The site on this bacterial cupin type-2 domain-containing protein posed an awkward chemical problem. Its small nonpolar patches lay among acidic and basic side chains, so a nanobody had to cover them without stranding charged groups away from water. All structures and binding outcomes here were computed predictions, and none was measured experimentally.

Target sequence: MPQYFIDPKTLPSKEIAPGTQIRVAYGDKIMLSFVEIQPGSLVPMHSHPHEQGGVCLEGSFEFTIGGETRIVRKGEGWMIPGGVVHSARGLDGEAYVLDIFYPHREEYK

Starting nanobody: QLQLVESGGGLVQAGGSMRLSCAASWNIIDYVVGWHRQAPGKQRELVAKIYGTVPDYADSVKGRFTISRDNTKNTVYLQMNSLKVEDTAVYYCAASYLLGPREYWGQGTQVTVSS

Backbone model:
Amino acid sequence: MPQYFIDPKTLPSKEIAPGTQIRVAYGDKIMLSFVEIQPGSLVPMHSHPHEQGGVCLEGSFEFTIGGETRIVRKGEGWMIPGGVVHSARGLDGEAYVLDIFYPHREEYK
Amino acid sequence: QLQLVESGGGLVQAGGSMRLSCAASWNIIDYVVGWHRQAPGKQRELVAKIYGTVPDYADSVKGRFTISRDNTKNTVYLQMNSLKVEDTAVYYCAASYLLGPREYWGQGTQVTVSS
């Protein structure tokens, strides 16, 4: 039977940058990435062909997208077209984030 | 790494008082923070928790224990009054976001109540 329901607590954690960890679940098309951003963590400027949407679930962090920087707080979201450069930086607390990718990212599997 | 460090435990006579502290290495203002205890041969049990300014207590400690927090120091306290031999346990601090998958735990501090 396909598994429809996801509990992030049961997903393995993978570090993608010092102090930033992801837990992923994916189907044929999309990926959910549950991201924990520790204080002061930097995900360096990068881009990828995948479209990326998301929402901040807990805490806050600094997000730079296409040269524009904002403090993103709980309940706020983003939509990043494929190819647009972005980076993330942790503040003085932990942030917990949901990212959604289309198509799913092979390098995160 | 993110750490919770308990302090303040030790030996105390029944009827006495003791204050435990849990210091966090990061901003925990939006976390649920709680104290749990484990007596020898028993399962770990929740003693008290606090979210924002709202505390919640196990029935066995109501009226005797008070949880409080100082957000400027990222520290949570457990004031324990009218201590009983039954309160003897290792006390652990724990913190989590409501939605987050991770629960953080300290190493514990021993509280021993002698009759």

Residues are numbered sequentially along each chain, not by an antibody scheme. Every edit was to the nanobody, and each variant was built on and compared with the reference, meaning the best design up to that point.

## Variant 1: L98F+Y104R

In the starting CDR3, L98 only grazed target E58, while Y104 lay against target E94 and hydrogen-bonded to it. Together the edits were predicted to be deleterious. No reliable complex emerged; losing the tyrosine's contacts is a plausible cause, but the two edits were not separated.

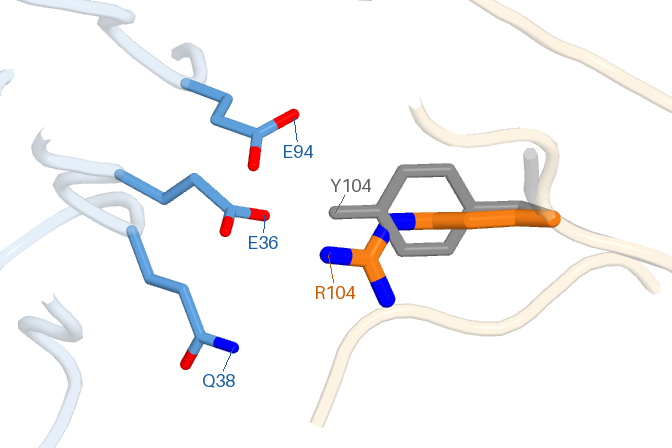
Y104R laid onto the reference pose, with the old side chain gray, the new one orange and target E36, Q38 and E94 blue. Each close-up shows one of several predicted models, with close polar atoms joined by dashes; the discussion ignores those that don't recur across predictions.

## Variant 2: Y97F

Y97 in CDR3 rested on target E58 and E94 and hydrogen-bonded to the backbone of E94. Predicted binding was greatly improved, and this variant became the reference. F97 lacked the hydrogen bond but kept the packing and extended it to target G59, A95 and Y96. Removing the hydroxyl probably let the ring settle more closely into this patch.

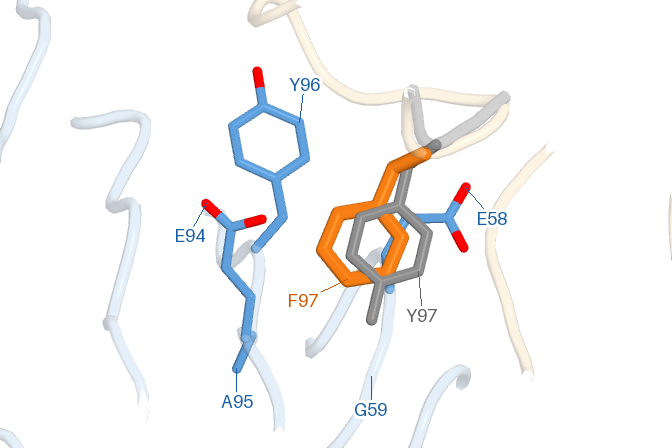
Y97F with target E58, G59, E94, A95 and Y96.

## Variant 3: P55T+L98R

P55 in CDR2 had no consistent contact with the target, and L98 in CDR3 made a backbone hydrogen bond to target E58. The pair was predicted to be beneficial, and both edits were carried forward.

T55 still made no lasting contact, and R98 kept the backbone bond. Elsewhere, binder L2 and Y31 gained packing against target E94, and binder W26 against target P39. A positive charge may suit the acidic surroundings, but neither edit can be credited alone.

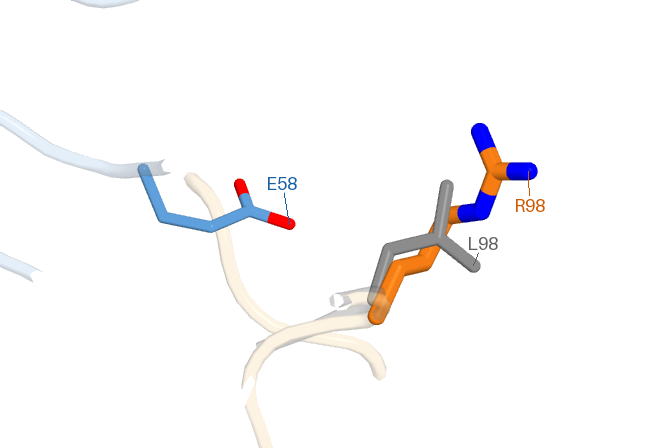
L98R beside target E58.

## Variant 4: P101E

P101 in CDR3 nestled against the target's helical P8 and K9 and its strand residues R23, E36 and Y96. Glutamate sharply reduced predicted binding, and the nanobody could not be placed with confidence. The edit likely sacrificed a compact, loop-stiffening ring while bringing a negative charge toward target E36.

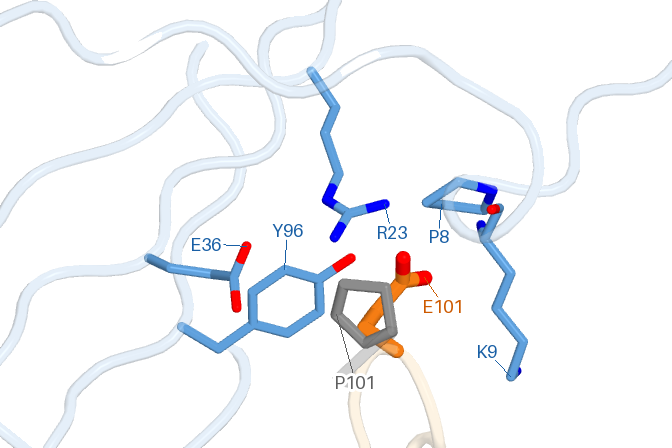
P101E laid onto the reference pose, with target P8, K9, R23, E36 and Y96.

## Variant 5: Y31E

In CDR1, Y31 both packed against and hydrogen-bonded to target E94. Predicted binding was improved, making this the new reference. E31 gave up both interactions and sat near the like charge of E94, which does not explain a gain. Binder F97 picked up its intermittent contact with target G59 again, so the benefit may have been indirect.

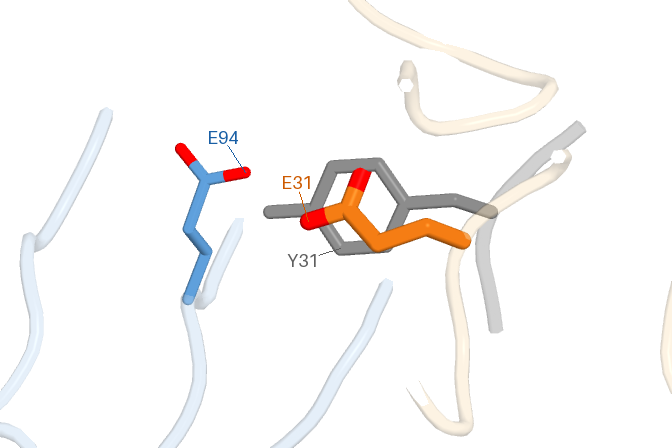
Y31E beside target E94.

## Variant 6: F97L+L99G

F97 covered target E58, G59, E94, A95 and Y96. Further along CDR3, L99 leaned on target E58 and Y96, with its backbone hydrogen-bonded to E58. The combination was predicted to be strongly deleterious and gave no dependable pose. Glycine could have removed packing and loosened the loop, although this variant alone could not apportion the loss.

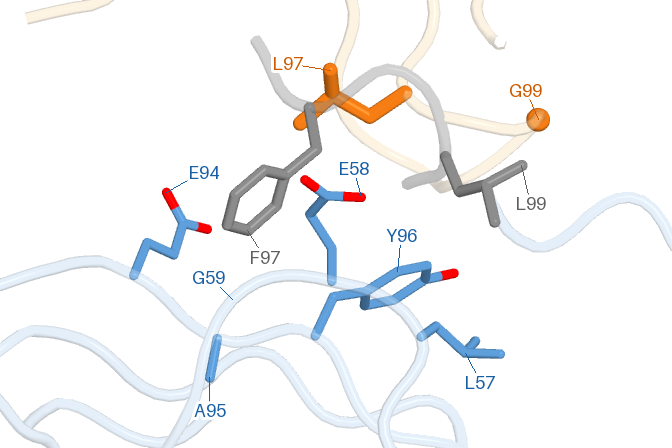
F97L+L99G with target L57, E58, G59, E94, A95 and Y96.

## Variant 7: N27Y

N27 in CDR1 held target loop residue D92 through packing, a side-chain hydrogen bond and a bond between the backbones. With tyrosine there, predicted binding was greatly reduced. Y27 still touched D92 but lost the hydrogen bonding, suggesting that the ring could not reproduce asparagine's close polar fit. Binder F97 also lost target G59, while binder R102 gained a hydrogen bond to target Q21.

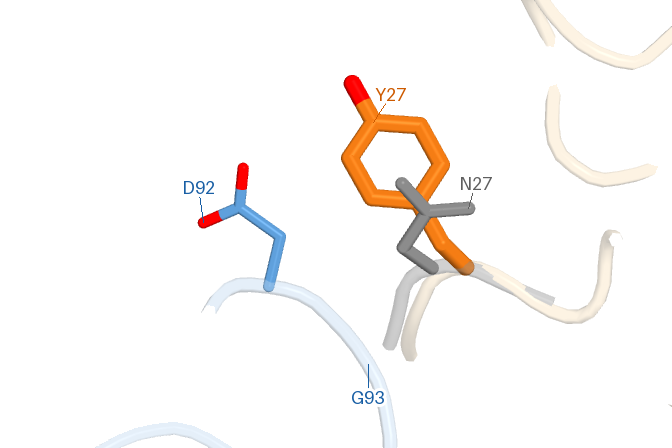
N27Y with target D92 and G93.

## Variant 8: N27Q

This edit lengthened the amide side chain that bonded to target D92 by one methylene. It was predicted to be deleterious, though less so than tyrosine. Q27 preserved the packing and backbone pairing but lost the side-chain bond, and binder F97 and R102 changed contacts as in the previous variant. The amide apparently needed asparagine's shorter reach.

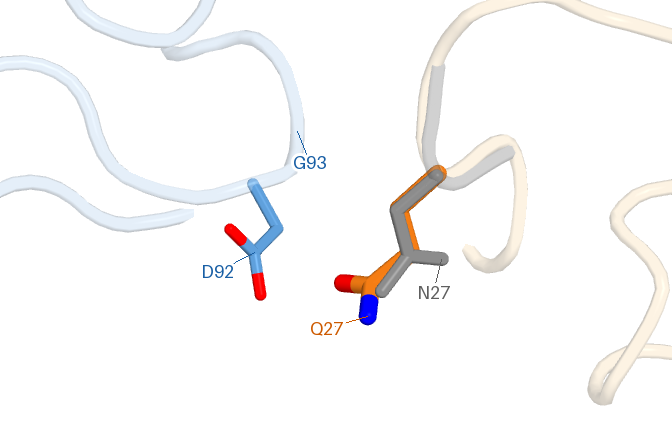
N27Q with target D92 and G93.

## Variant 9: L99Y+P101A

In the reference CDR3, L99 contacted target E58 and Y96, and P101 sat against target K9, R23, E36 and Y96. Predicted binding was reduced by a wide margin.

Y99 retained its packing partners, but its backbone bond moved from E58 to Y96. A101 packed only against K9 and made a backbone bond to E36. Binder R98 lost its bond to target E58, and binder F97 its contact with target G59. The loop seems to have shifted, through either edit or both.

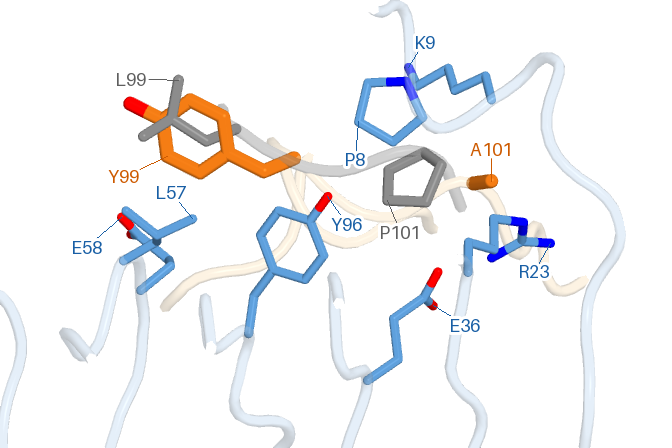
L99Y+P101A with target P8, K9, R23, E36, L57, E58 and Y96.

## Variant 10: W26Y

W26 in CDR1 lay against P39 in a target loop. Its replacement was predicted to be highly deleterious. Y26 kept that contact, packed against target E94 and hydrogen-bonded to target Q38 and E94. However, the binder's framework residue L2 lost its packing against Q38, P39 and E94. The new polar bonds probably could not repay that loss.

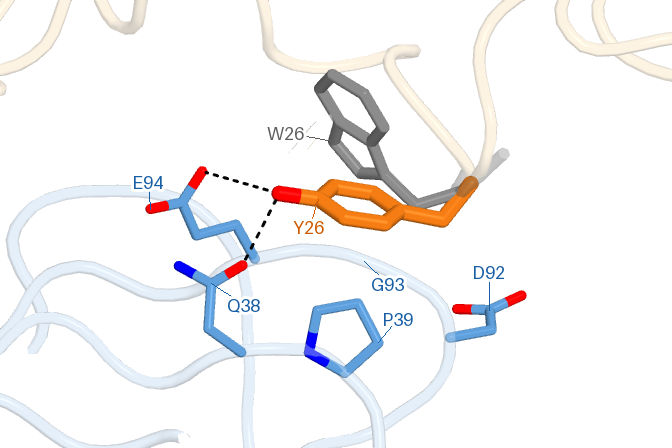
W26Y with target Q38, P39, D92, G93 and E94.

## Variant 11: R98K

R98 in CDR3 engaged target E58 through a backbone hydrogen bond. Lysine left predicted binding essentially unchanged, and the reference kept arginine. K98 made the same bond, and the preserved charge and backbone contact likely explain the tolerance. Binder R102 again bonded to target Q21, with no evident benefit.

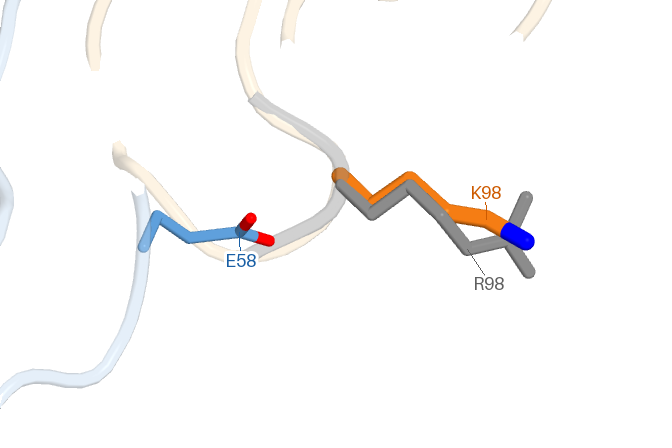
R98K beside target E58.

## Variant 12: F97L

Here the CDR3 ring spanning target E58, G59, E94, A95 and Y96 was exchanged for leucine with no accompanying edit. The change was predicted to be neutral, and F97 stayed in the reference. L97 contacted E58, E94 and A95, while binder R98 lost its backbone bond to E58. This smaller footprint apparently sufficed, which points to L99G, alone or in combination, as the liability in variant 6.

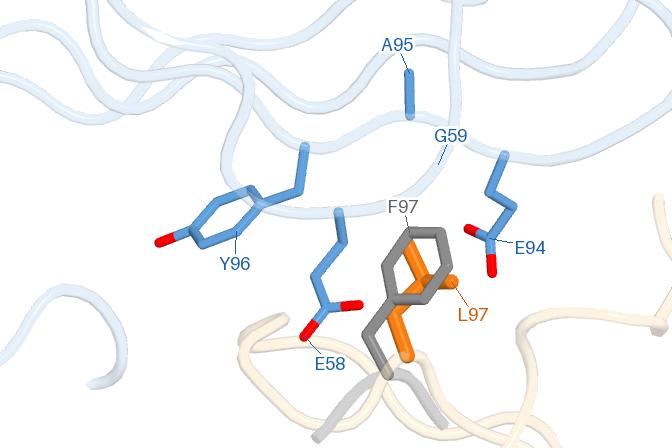
F97L with target E58, G59, E94, A95 and Y96.

## Variant 13: G100V

G100 in CDR3 made only glancing contact with target K9 and Y96. Predicted binding was severely reduced, with no convincing docked arrangement. Such light contacts do not account for the loss. Glycine may have permitted a backbone turn or close approach that branched valine could not.

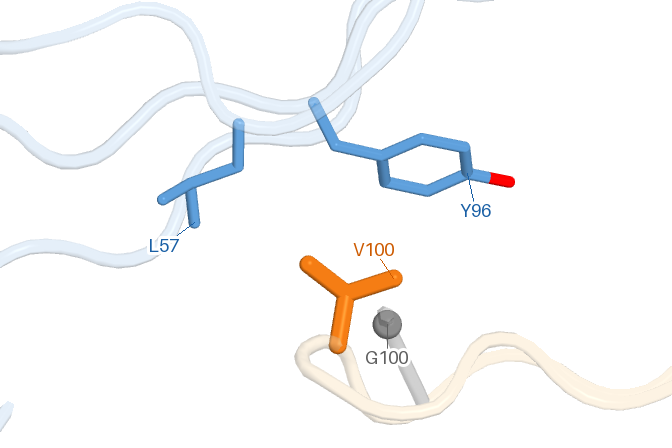
G100V with target L57 and Y96.

## Variant 14: F97Y+L99F

These CDR3 edits restored the hydroxyl to the ring covering target E58, G59 and E94 through Y96, and enlarged the leucine resting on E58 and Y96. They were predicted to be strongly deleterious, and the binding mode was left uncertain. Variant 2 had already disfavored tyrosine at 97, so the effect of L99F itself remained unknown.

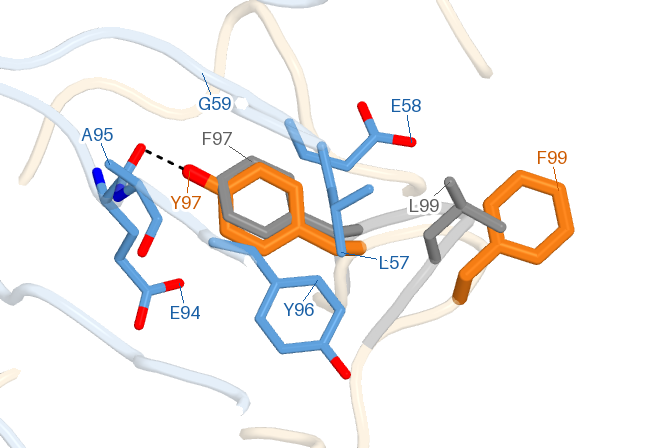
F97Y+L99F with target L57, E58, G59, E94, A95 and Y96.

## Variant 15: W26F

The CDR1 tryptophan against target P39 became a smaller, wholly nonpolar aromatic residue. Predicted binding was greatly reduced, and no trustworthy pose resulted. Since tyrosine had also fared badly, the position seemed to depend on the size or shape of the indole, beyond simple aromatic character.

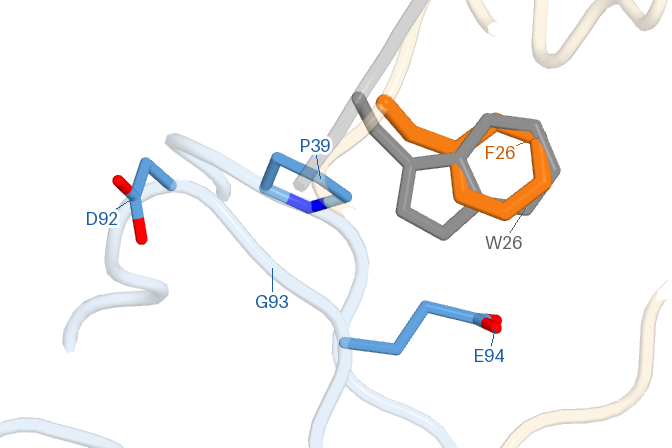
W26F laid onto the reference pose, with target P39, D92, G93 and E94.

## Variant 16: R102N

R102 in CDR3 formed a salt bridge with target E36 while lying near the positive charge of target R23. Asparagine was predicted to be highly deleterious, leaving the complex poorly defined. Losing the salt bridge presumably outweighed any relief from repulsion.

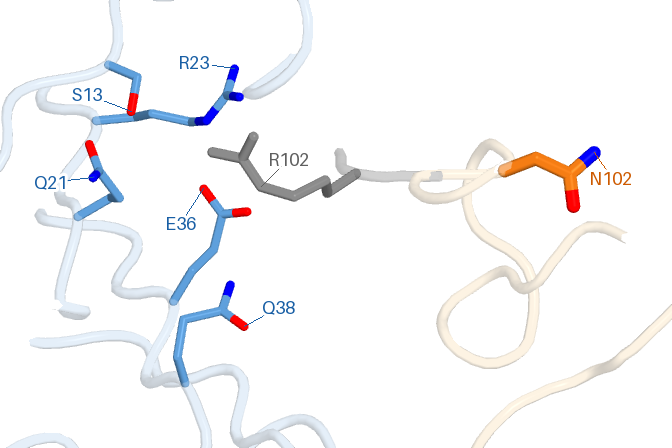
R102N laid onto the reference pose, with target S13, Q21, R23, E36 and Q38.

## Variant 17: F97I

Isoleucine replaced the CDR3 phenylalanine lying across target E58, G59, E94, A95 and Y96. Predicted binding was sharply reduced, and no reliable contacts could be assigned. Because the equally sized leucine had been tolerated, shape was the likely cause: isoleucine branches next to the backbone, where it may have crowded its neighbors.

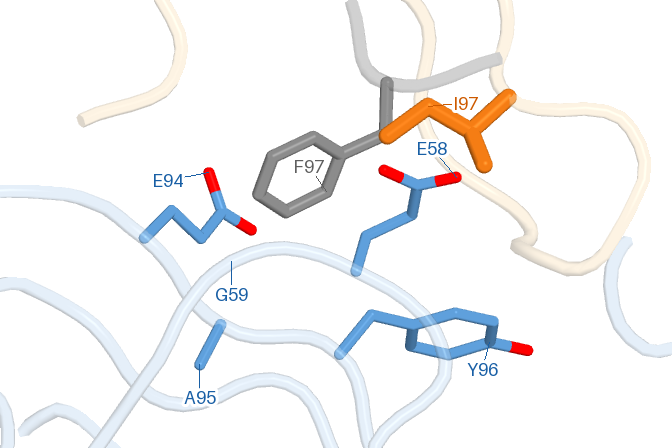
F97I with target E58, G59, E94, A95 and Y96.

## Variant 18: P101Y+R102N

This pair replaced the CDR3 proline against target K9, R23, E36 and Y96 and the arginine paired with E36. It was predicted to be strongly deleterious, with no well-defined pose. R102N had caused a large loss on its own, so the result showed only that P101Y did not rescue it.

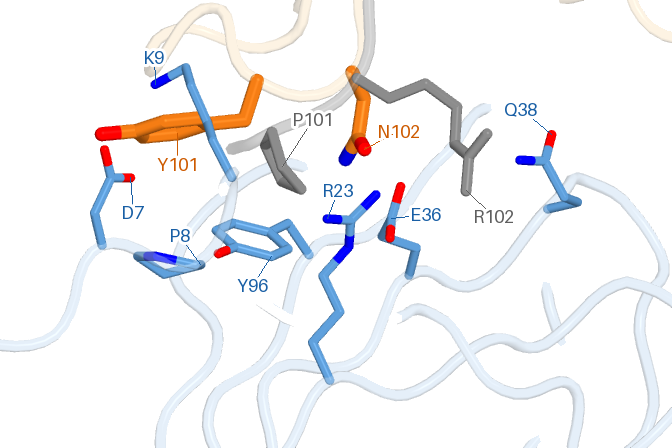
P101Y+R102N laid onto the reference pose, with target residues including K9, R23, E36 and Y96.

## The best design

Variant 5 ranked best overall. It carried Y31E+P55T+Y97F+L98R, its interface was confidently modelled, and its predicted binding was greatly improved over the start.

Final sequence: QLQLVESGGGLVQAGGSMRLSCAASWNIIDEVVGWHRQAPGKQRELVAKIYGTVTDYADSVKGRFTISRDNTKNTVYLQMNSLKVEDTAVYYCAASFRLGPREYWGQGTQVTVSS

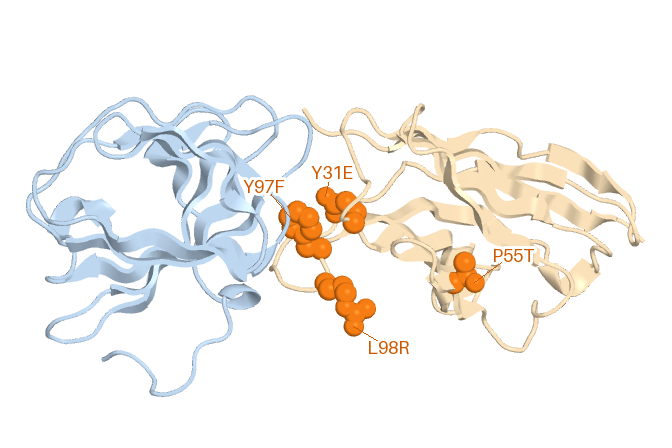
The whole final complex, with the target pale blue, the nanobody pale orange and side chains that differ from the start as orange spheres.

## What the predictions favor

In CDR3, the predictions favored a nonpolar residue at 97 against the target patch around E58, E94 and A95. Phenylalanine or leucine served, whereas tyrosine and isoleucine did poorly. They also favored glycine at 100, proline at 101 against the target's helix and strands, and arginine at 102 to pair with target E36. Valine, glutamate and asparagine, respectively, were costly there. Binder L99 and Y104 appeared worth retaining for their packing and hydrogen bonds, although neither was edited alone. Position 98 bonded through its backbone and accepted arginine or lysine.

In CDR1, the predictions favored tryptophan at 26, sharing target P39 with framework L2, and the short amide of asparagine at 27 against target D92. Smaller aromatics at 26 and longer side chains at 27 were the changes to avoid. Glutamate was preferred to tyrosine at 31, for reasons the contacts left unclear. At both 26 and 97, the predictions argued against trading well-fitted nonpolar packing for an added hydrogen bond.